Binder design against an Eggerthellaceae transcriptional regulator

A lone glutamate sits among lysines and arginines at this site, a patch of helix and loop on a predicted transcriptional regulator from Eggerthellaceae. The sequence used may be a single domain. All structures and binding effects here are computed, and none is measured.

Target sequence: MEIQLNRLRNLRGLSQEDMAQRLGIKKSRYGTWERGERMMNLAQACQCCDVLGCSLDELAGREAPHLYTDRRQETLNEDFARLDNEGKDAAMAAVRGIASMQAEKSVSRPRSDGAEGAA

Starting 70-residue minibinder: PSIFERYRRRMLLAQSLEEMERLLDEYWIEAEEEEAEGEEGEEDEEEAEILMDIYRSFKRAQEERARRYQ

Predicted starting complex, target first:
Amino acid sequence: MEIQLNRLRNLRGLSQEDMAQRLGIKKSRYGTWERGERMMNLAQACQCCDVLGCSLDELAGREAPHLYTDRRQETLNEDFARLDNEGKDAAMAAVRGIASMQAEKSVSRPRSDGAEGAA
Amino acid sequence: PSIFERYRRRMLLAQSLEEMERLLDEYWIEAEEEEAEGEEGEEDEEEAEILMDIYRSFKRAQEERARRYQ
């Protein structure tokens, strides 16, 4: 993992002094992070991301972890994010309906009481 | 005594890298809190560099000792 502070700061046209002022820390402290002499904690890393307008993965110089085994999940997430609220509601209803039908095929209804009205 | 002098004394007496790093973090936290209360500290950058030189020297010596045991 290589911290991308120097590269991202330069891309934004910020000096080390600009960064330190925005972060509310001493320039000397900030410099130790860029040189790799000291490591910022998670809260400080988040502050850097807020100032630089980047993600933690970008700051850390890594690709986001692959959270899903099905590659269609990424496409679904991207498409969903672009929908307006009405479209999001419709997409959720469709997915929930399909998921409920599949669950009924896979298992018989449980013997438990009190699940009335569940879809 | 000043924030710098207190931490300089403690760092010169530190016996582990972990203690050194903790003292540095405490120094900056205390210095940053003082500045937020409106105190000026142009001299703080020179003082911080002195503390960093103590840290670098300690770390270098510790790494050299570790190589000797291998």

In the starting model, binder helix 2 lays Trp28 against target Lys26, Arg29 and Thr32. Binder Glu21 and Asp25 pair with target Arg38, Glu32 with target Arg29, and Glu35 with target Lys26. From helix 3, binder Asp44 also pairs with target Lys26, Met52 and Tyr55 supply packing, and Arg56 reaches the lone glutamate, target Glu37. Each mutant is made from the current lead and compared with it.

Mutant 1. M52L is predicted to bind more tightly. In helix 3, methionine packs against target Thr32 and Glu37, whereas leucine keeps only Thr32. Binder Glu21 also loses its salt bridge and hydrogen bond to target Arg38, so the contacts do not explain the gain. The less flexible leucine may simply settle more easily. This mutant becomes the current lead.

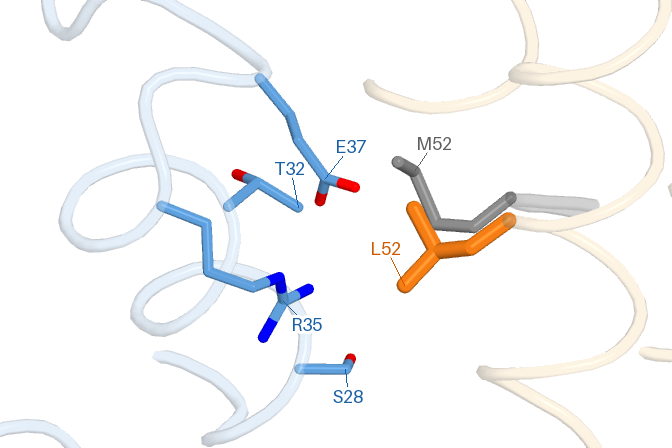
M52L beside target Thr32 and Glu37, with the old side chain gray, the new one orange and target residues blue. These views use one predicted model apiece and draw its polar contacts as dashes; the discussion ignores those that don't recur across predictions.

Mutant 2. R56S is a much poorer predicted binder. The helix 3 arginine forms a salt bridge with target Glu37 despite lying near the like charge of target Arg35. Serine, short and neutral, makes no lasting contact. The bridge appears to be worth more than the repulsion costs, and Arg56 stays.

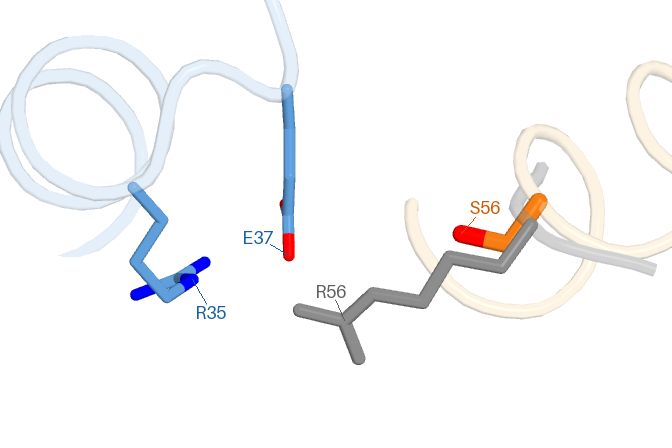
R56S with target Arg35 and Glu37.

Mutant 3. L24I is expected to hurt. Either side chain at this helix 2 position only grazes target Arg38, which leaves the result unexplained locally. Binder Trp28 loses its packing on target Ser28, so the beta-branched isoleucine may disturb its own helix. Leu24 is kept.

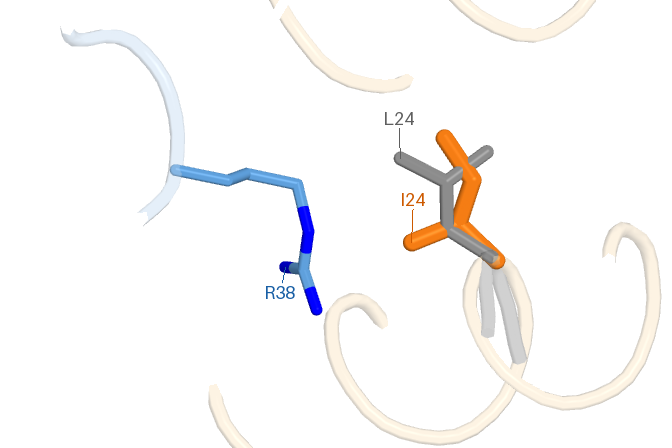
L24I with target Arg38.

Mutant 4. A31Y/E43Q/Y55H is predicted to bind far more weakly, and no reliable complex emerges. In the current lead, binder Ala31 and Glu43 just brush target Lys26, while Tyr55 packs against target Arg38 and hydrogen-bonds to the backbone of target Glu37. Histidine may be too short for that job, or the new tyrosine too bulky. The effects cannot be separated, and all are dropped.

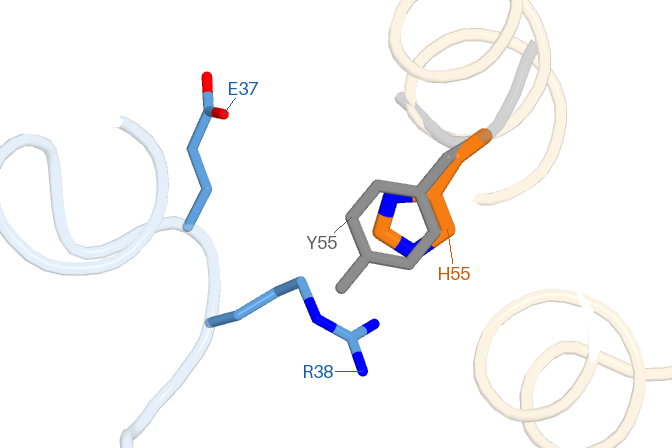
Y55H with target Glu37 and Arg38.

Mutant 5. A48V leaves predicted binding about the same. Valine in helix 3, like alanine, hardly meets target Ser28. Binder Glu21 and Asp25 gain salt bridges to target Arg38 and Arg29 respectively, while binder Glu45 loses its bridge to target Lys27. The exchange brings no net benefit, so Ala48 stays.

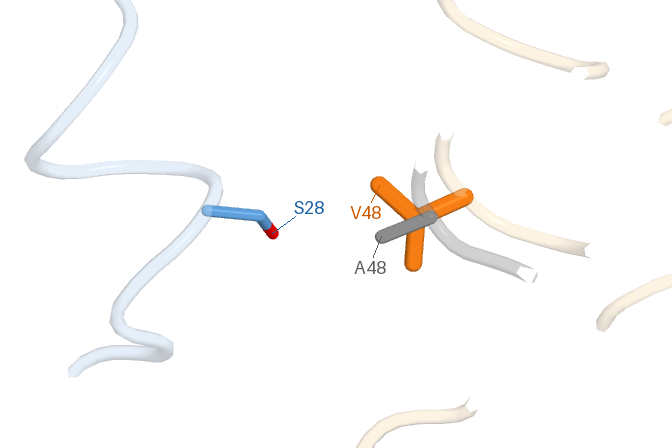
A48V with target Ser28.

Mutant 6. E21D/E32D/E45D is expected to hurt badly and is discarded. In the current lead, binder Glu21 rests on target Arg38 and binder Glu45 pairs with target Lys27. Binder Glu32 packs on target Ile25 and Lys26, hydrogen-bonds to the Lys26 backbone and bridges to target Arg29. The aspartates keep the charges yet give no dependable pose, suggesting that reach matters at one or more of these positions.

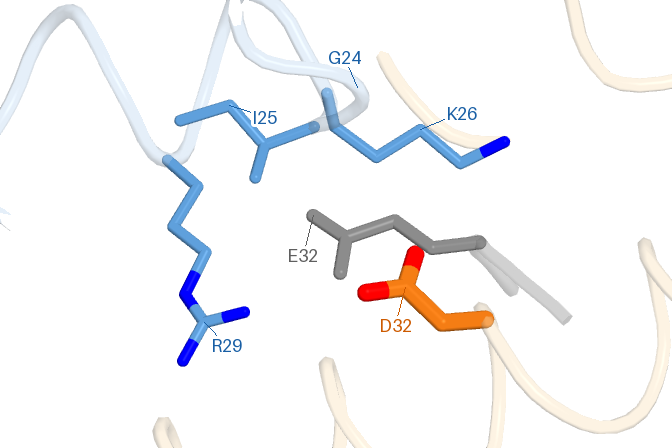
E32D with target Ile25, Lys26 and Arg29.

Mutant 7. E21W is a poorer predicted binder. Tryptophan in helix 2 packs against target Arg38 just as glutamate does, so the contacts show no clear cause. Removing a negative charge beside that arginine is a plausible one. Glu21 remains.

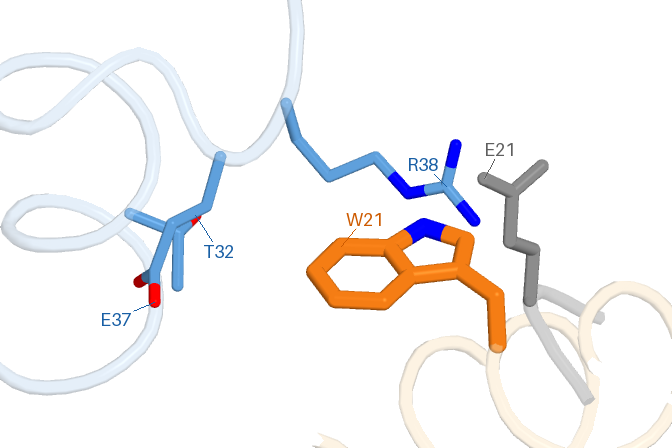
E21W with target Thr32, Glu37 and Arg38.

Mutant 8. L24W/A31D/E32Y is predicted to bind much more weakly. Binder Leu24 and Ala31 only skim target Arg38 and Lys26, but Glu32 holds a salt bridge to target Arg29 that tyrosine cannot form. That loss could contribute, as could the added bulk on helix 2. The modelled placement is too uncertain to say, and the current lead stands.

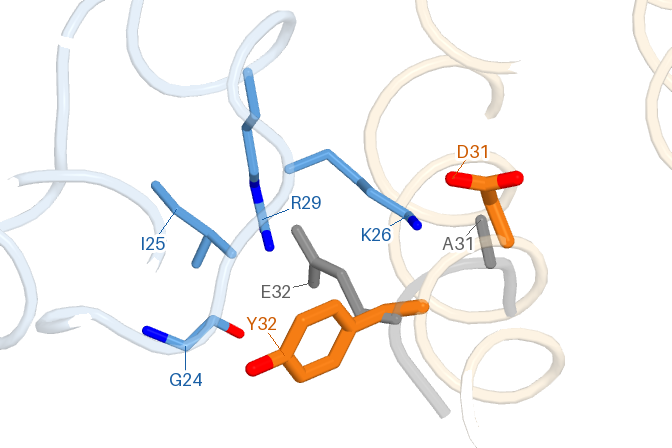
E32Y/A31D laid onto the current lead's pose, with target Ile25, Lys26 and Arg29.

Mutant 9. I29Q/E35V/L52V makes little difference to predicted binding. Binder position 29 loses its faint touch on target Arg29, Val35 gives up the salt bridge to target Lys26, and Val52 still packs on target Thr32. Binder Glu49 gains packing on target Ser28. The Glu35 bridge looks dispensable, unless the other changes compensate. None is carried forward.

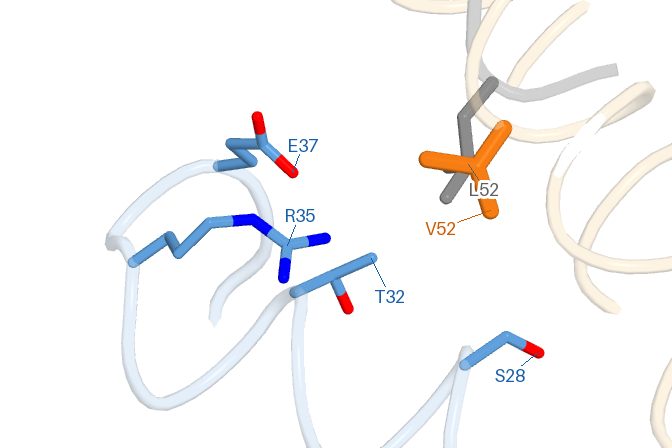
L52V with target Ser28, Thr32 and Glu37.

Mutant 10. E43F/A48S/K59H is a far poorer predicted binder, without a credible docked arrangement. The original residues, all in helix 3, only graze target Lys26, Ser28 and Glu37 respectively. Such slight contacts do not account for so large a drop, and the mutant is set aside.

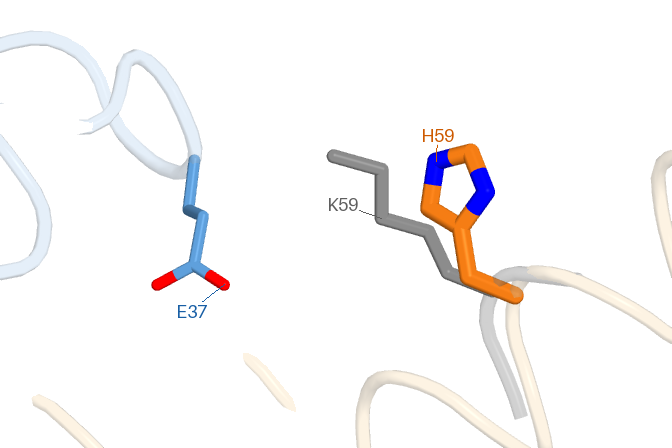
K59H laid onto the current lead's pose, with target Glu37.

Mutant 11. E32H/E35W/E43W is expected to hurt severely. Rings replace acids that pair with target Arg29 (binder Glu32), pair with target Lys26 (binder Glu35) or lie near it (binder Glu43). The complex can no longer be placed reliably, perhaps because charge is lost and bulk added against a basic surface. The glutamates stay.

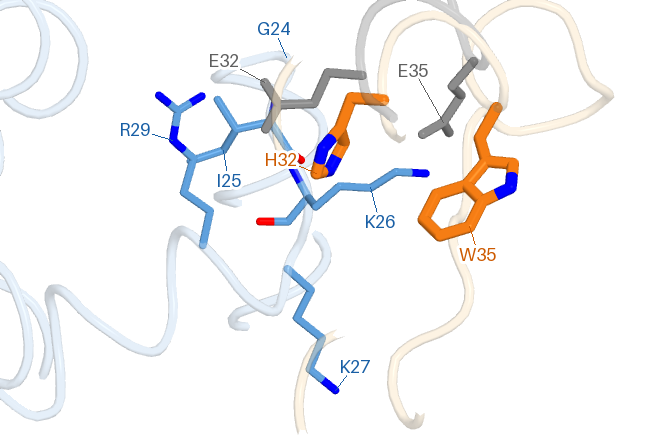
E32H/E35W laid onto the current lead's pose, with target Ile25, Lys26 and Arg29.

Mutant 12. With I29L, predicted binding is essentially unchanged. Both isomers in helix 2 make only glancing contact with target Arg29, and neither complements its charge. Binder Ala31 picks up packing on target Lys26 to no evident effect. The current lead is retained.

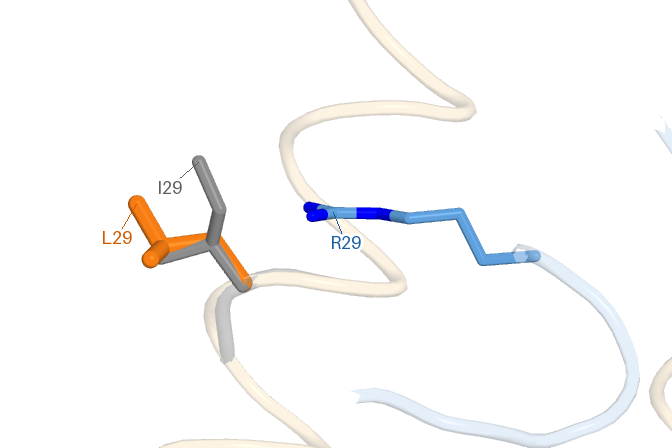
I29L with target Arg29.

Mutant 13. E35Y/E43R/E45W is predicted to bind far more weakly and yields no trustworthy pose. It removes the acids that bridge from binder Glu35 to target Lys26 and from binder Glu45 to target Lys27, and puts a positive charge near Lys26. A charge mismatch is likely, though no replacement can be singled out. All are dropped.

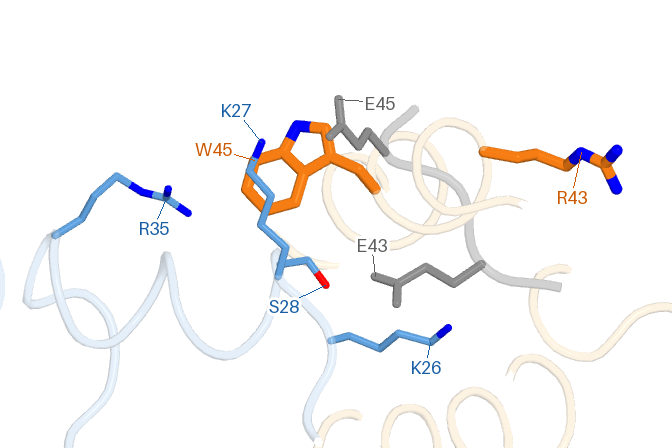
E45W/E43R laid onto the current lead's pose, with target Lys26, Lys27 and Ser28.

Mutant 14. E35K is expected to hurt. The helix 2 salt bridge to target Lys26 gives way to a faint contact with target Ile25, and binder Trp28 loses its hold on target Ser28. Since neutral valine is tolerated here in mutant 9, repulsion between the lysines may matter more than the missing bridge. Glu35 is kept.

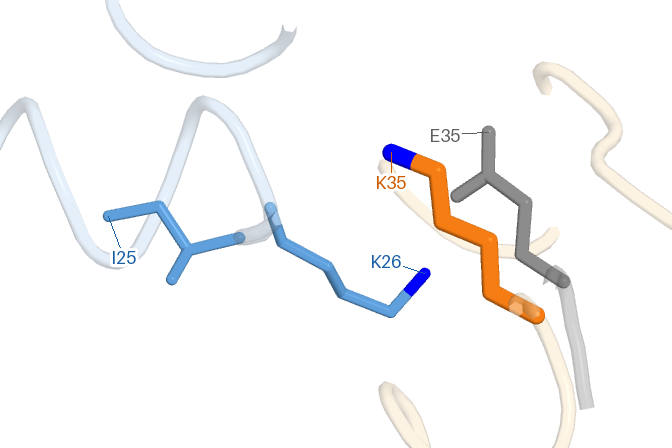
E35K with target Ile25 and Lys26.

Mutant 15. W28E/E32D/A48Y is a much poorer predicted binder. Binder Glu28 gains salt bridges to target Arg29 and Arg38, but of the tryptophan's broad packing only that on Arg29 survives. Binder Asp32 still pairs with target Arg29 while losing target Ile25 and Lys26. Binder Tyr48 adds packing on target Ser28 and Arg29. The new contacts apparently cannot repay the lost ring and backbone hydrogen bond, though no cause is isolated. The current lead holds.

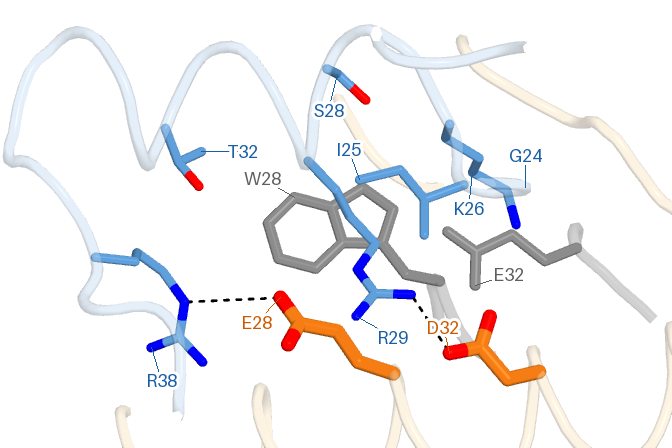
W28E/E32D with target Ile25, Lys26, Arg29, Thr32 and Arg38.

Mutant 16. S2T/I29D/K59R is predicted to bind more tightly. Binder position 2, in a loop, stays clear of the target. Asp29 turns a marginal hydrophobic contact into a salt bridge with target Arg29, which binder Asp25 now also engages. Binder Arg59 hydrogen-bonds to the backbone of target Glu37, a residue the lysine only brushes. Either interface replacement could be responsible. The whole set enters the current lead.

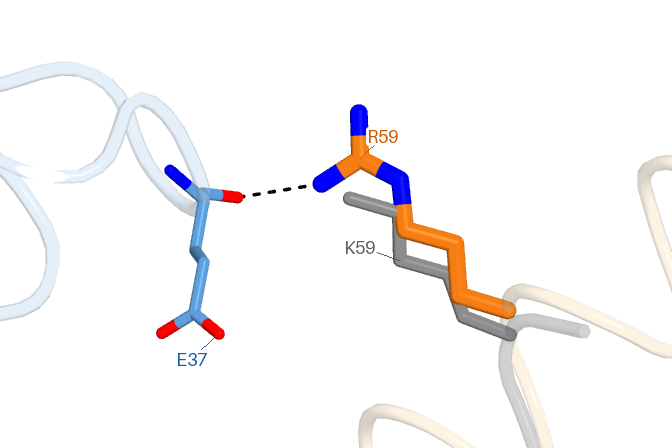
K59R with target Glu37.

Mutant 17. P1Q/W28F/E43G is expected to help. Binder positions 1 and 43 make no lasting target contact before or after. Phe28 still packs on target Lys26 and Arg29 but gives up Ser28, Thr32 and Arg38. Binder Glu45 gains packing on target Lys26 and a hydrogen bond to the Lys27 backbone, and binder Glu21 regains its bridge to target Arg38. The smaller ring or the flexible glycine may let the helices reseat. All three replacements are carried forward.

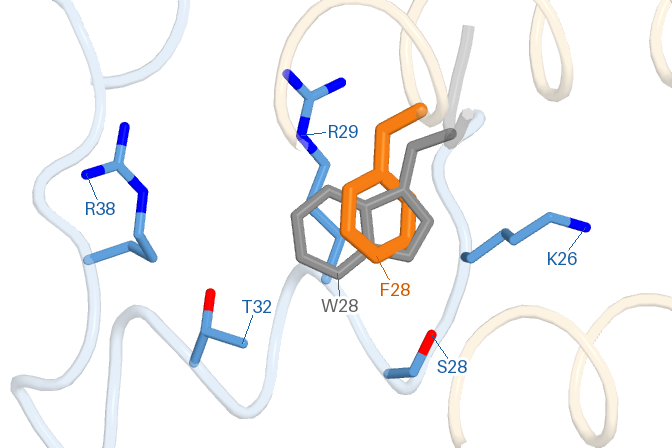
W28F with target Lys26, Ser28, Arg29, Thr32 and Arg38.

Mutant 18. E45S/Y55N/R56H is predicted to bind much more weakly. In helix 3, Ser45 loses the glutamate's packing and hydrogen bonds along target Lys26, Lys27 and Ser28. Asn55 no longer reaches target Glu37 or Arg38, and His56 merely grazes Glu37. The smaller side chains probably release both ends of this helix's grip, although only position 56 has been tested alone. The mutant is rejected.

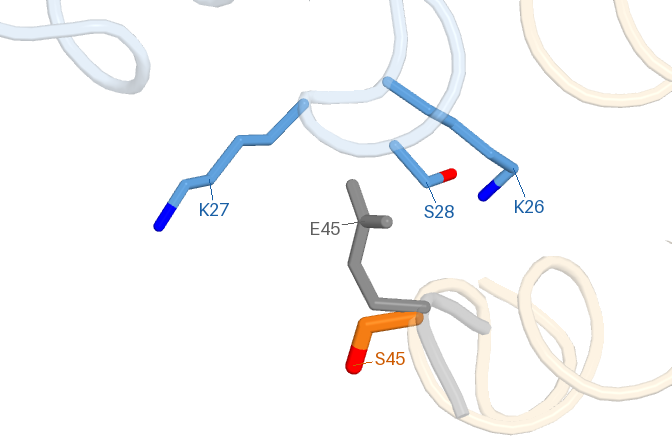
E45S with target Lys26, Lys27 and Ser28.

The best design is mutant 17, carrying P1Q/S2T/W28F/I29D/E43G/M52L/K59R. It is a far better predicted binder than the start, and its interface is modelled with confidence.

Final sequence: QTIFERYRRRMLLAQSLEEMERLLDEYFDEAEEEEAEGEEGEGDEEEAEILLDIYRSFRRAQEERARRYQ

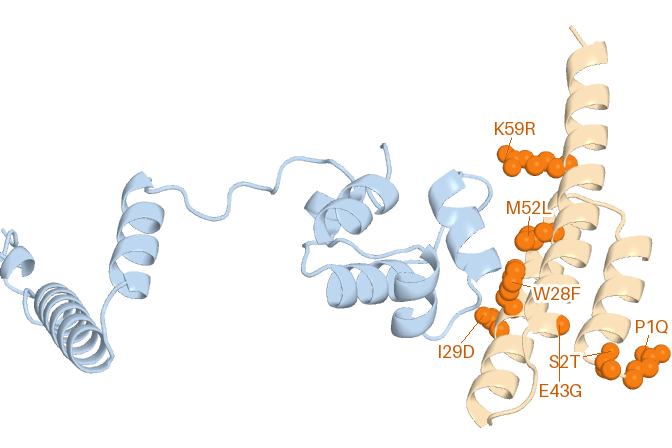
The final complex, with the target pale blue, the binder pale orange and side chains that differ from the start as orange spheres.

The predictions favor an acidic binder face built around an aromatic ring. On helix 2, that means Glu21 and Asp25 toward target Arg38, and Asp25, Asp29 and Glu32 toward target Arg29, with Glu32 long enough to reach the target's Lys26 backbone. Phenylalanine at binder position 28 covers target Lys26 and Arg29, and binder Glu35 and Asp44 pair with that lysine.

On helix 3, they favor Glu45 against target Lys26 through Ser28, a compact hydrophobic residue such as Leu52 on target Thr32, and Tyr55 against target Arg38. Binder Arg56 supplies the positive charge for target Glu37, and its loss is the costliest single replacement tried.

The predictions argue against a short neutral residue at binder position 56, lysine at 35, tryptophan at 21 and isoleucine at 24. On the weaker evidence of combined replacements, they also disfavor shortening the interface glutamates together, trading several for bulky rings, or giving up the aromatic side chains at 28 and 55.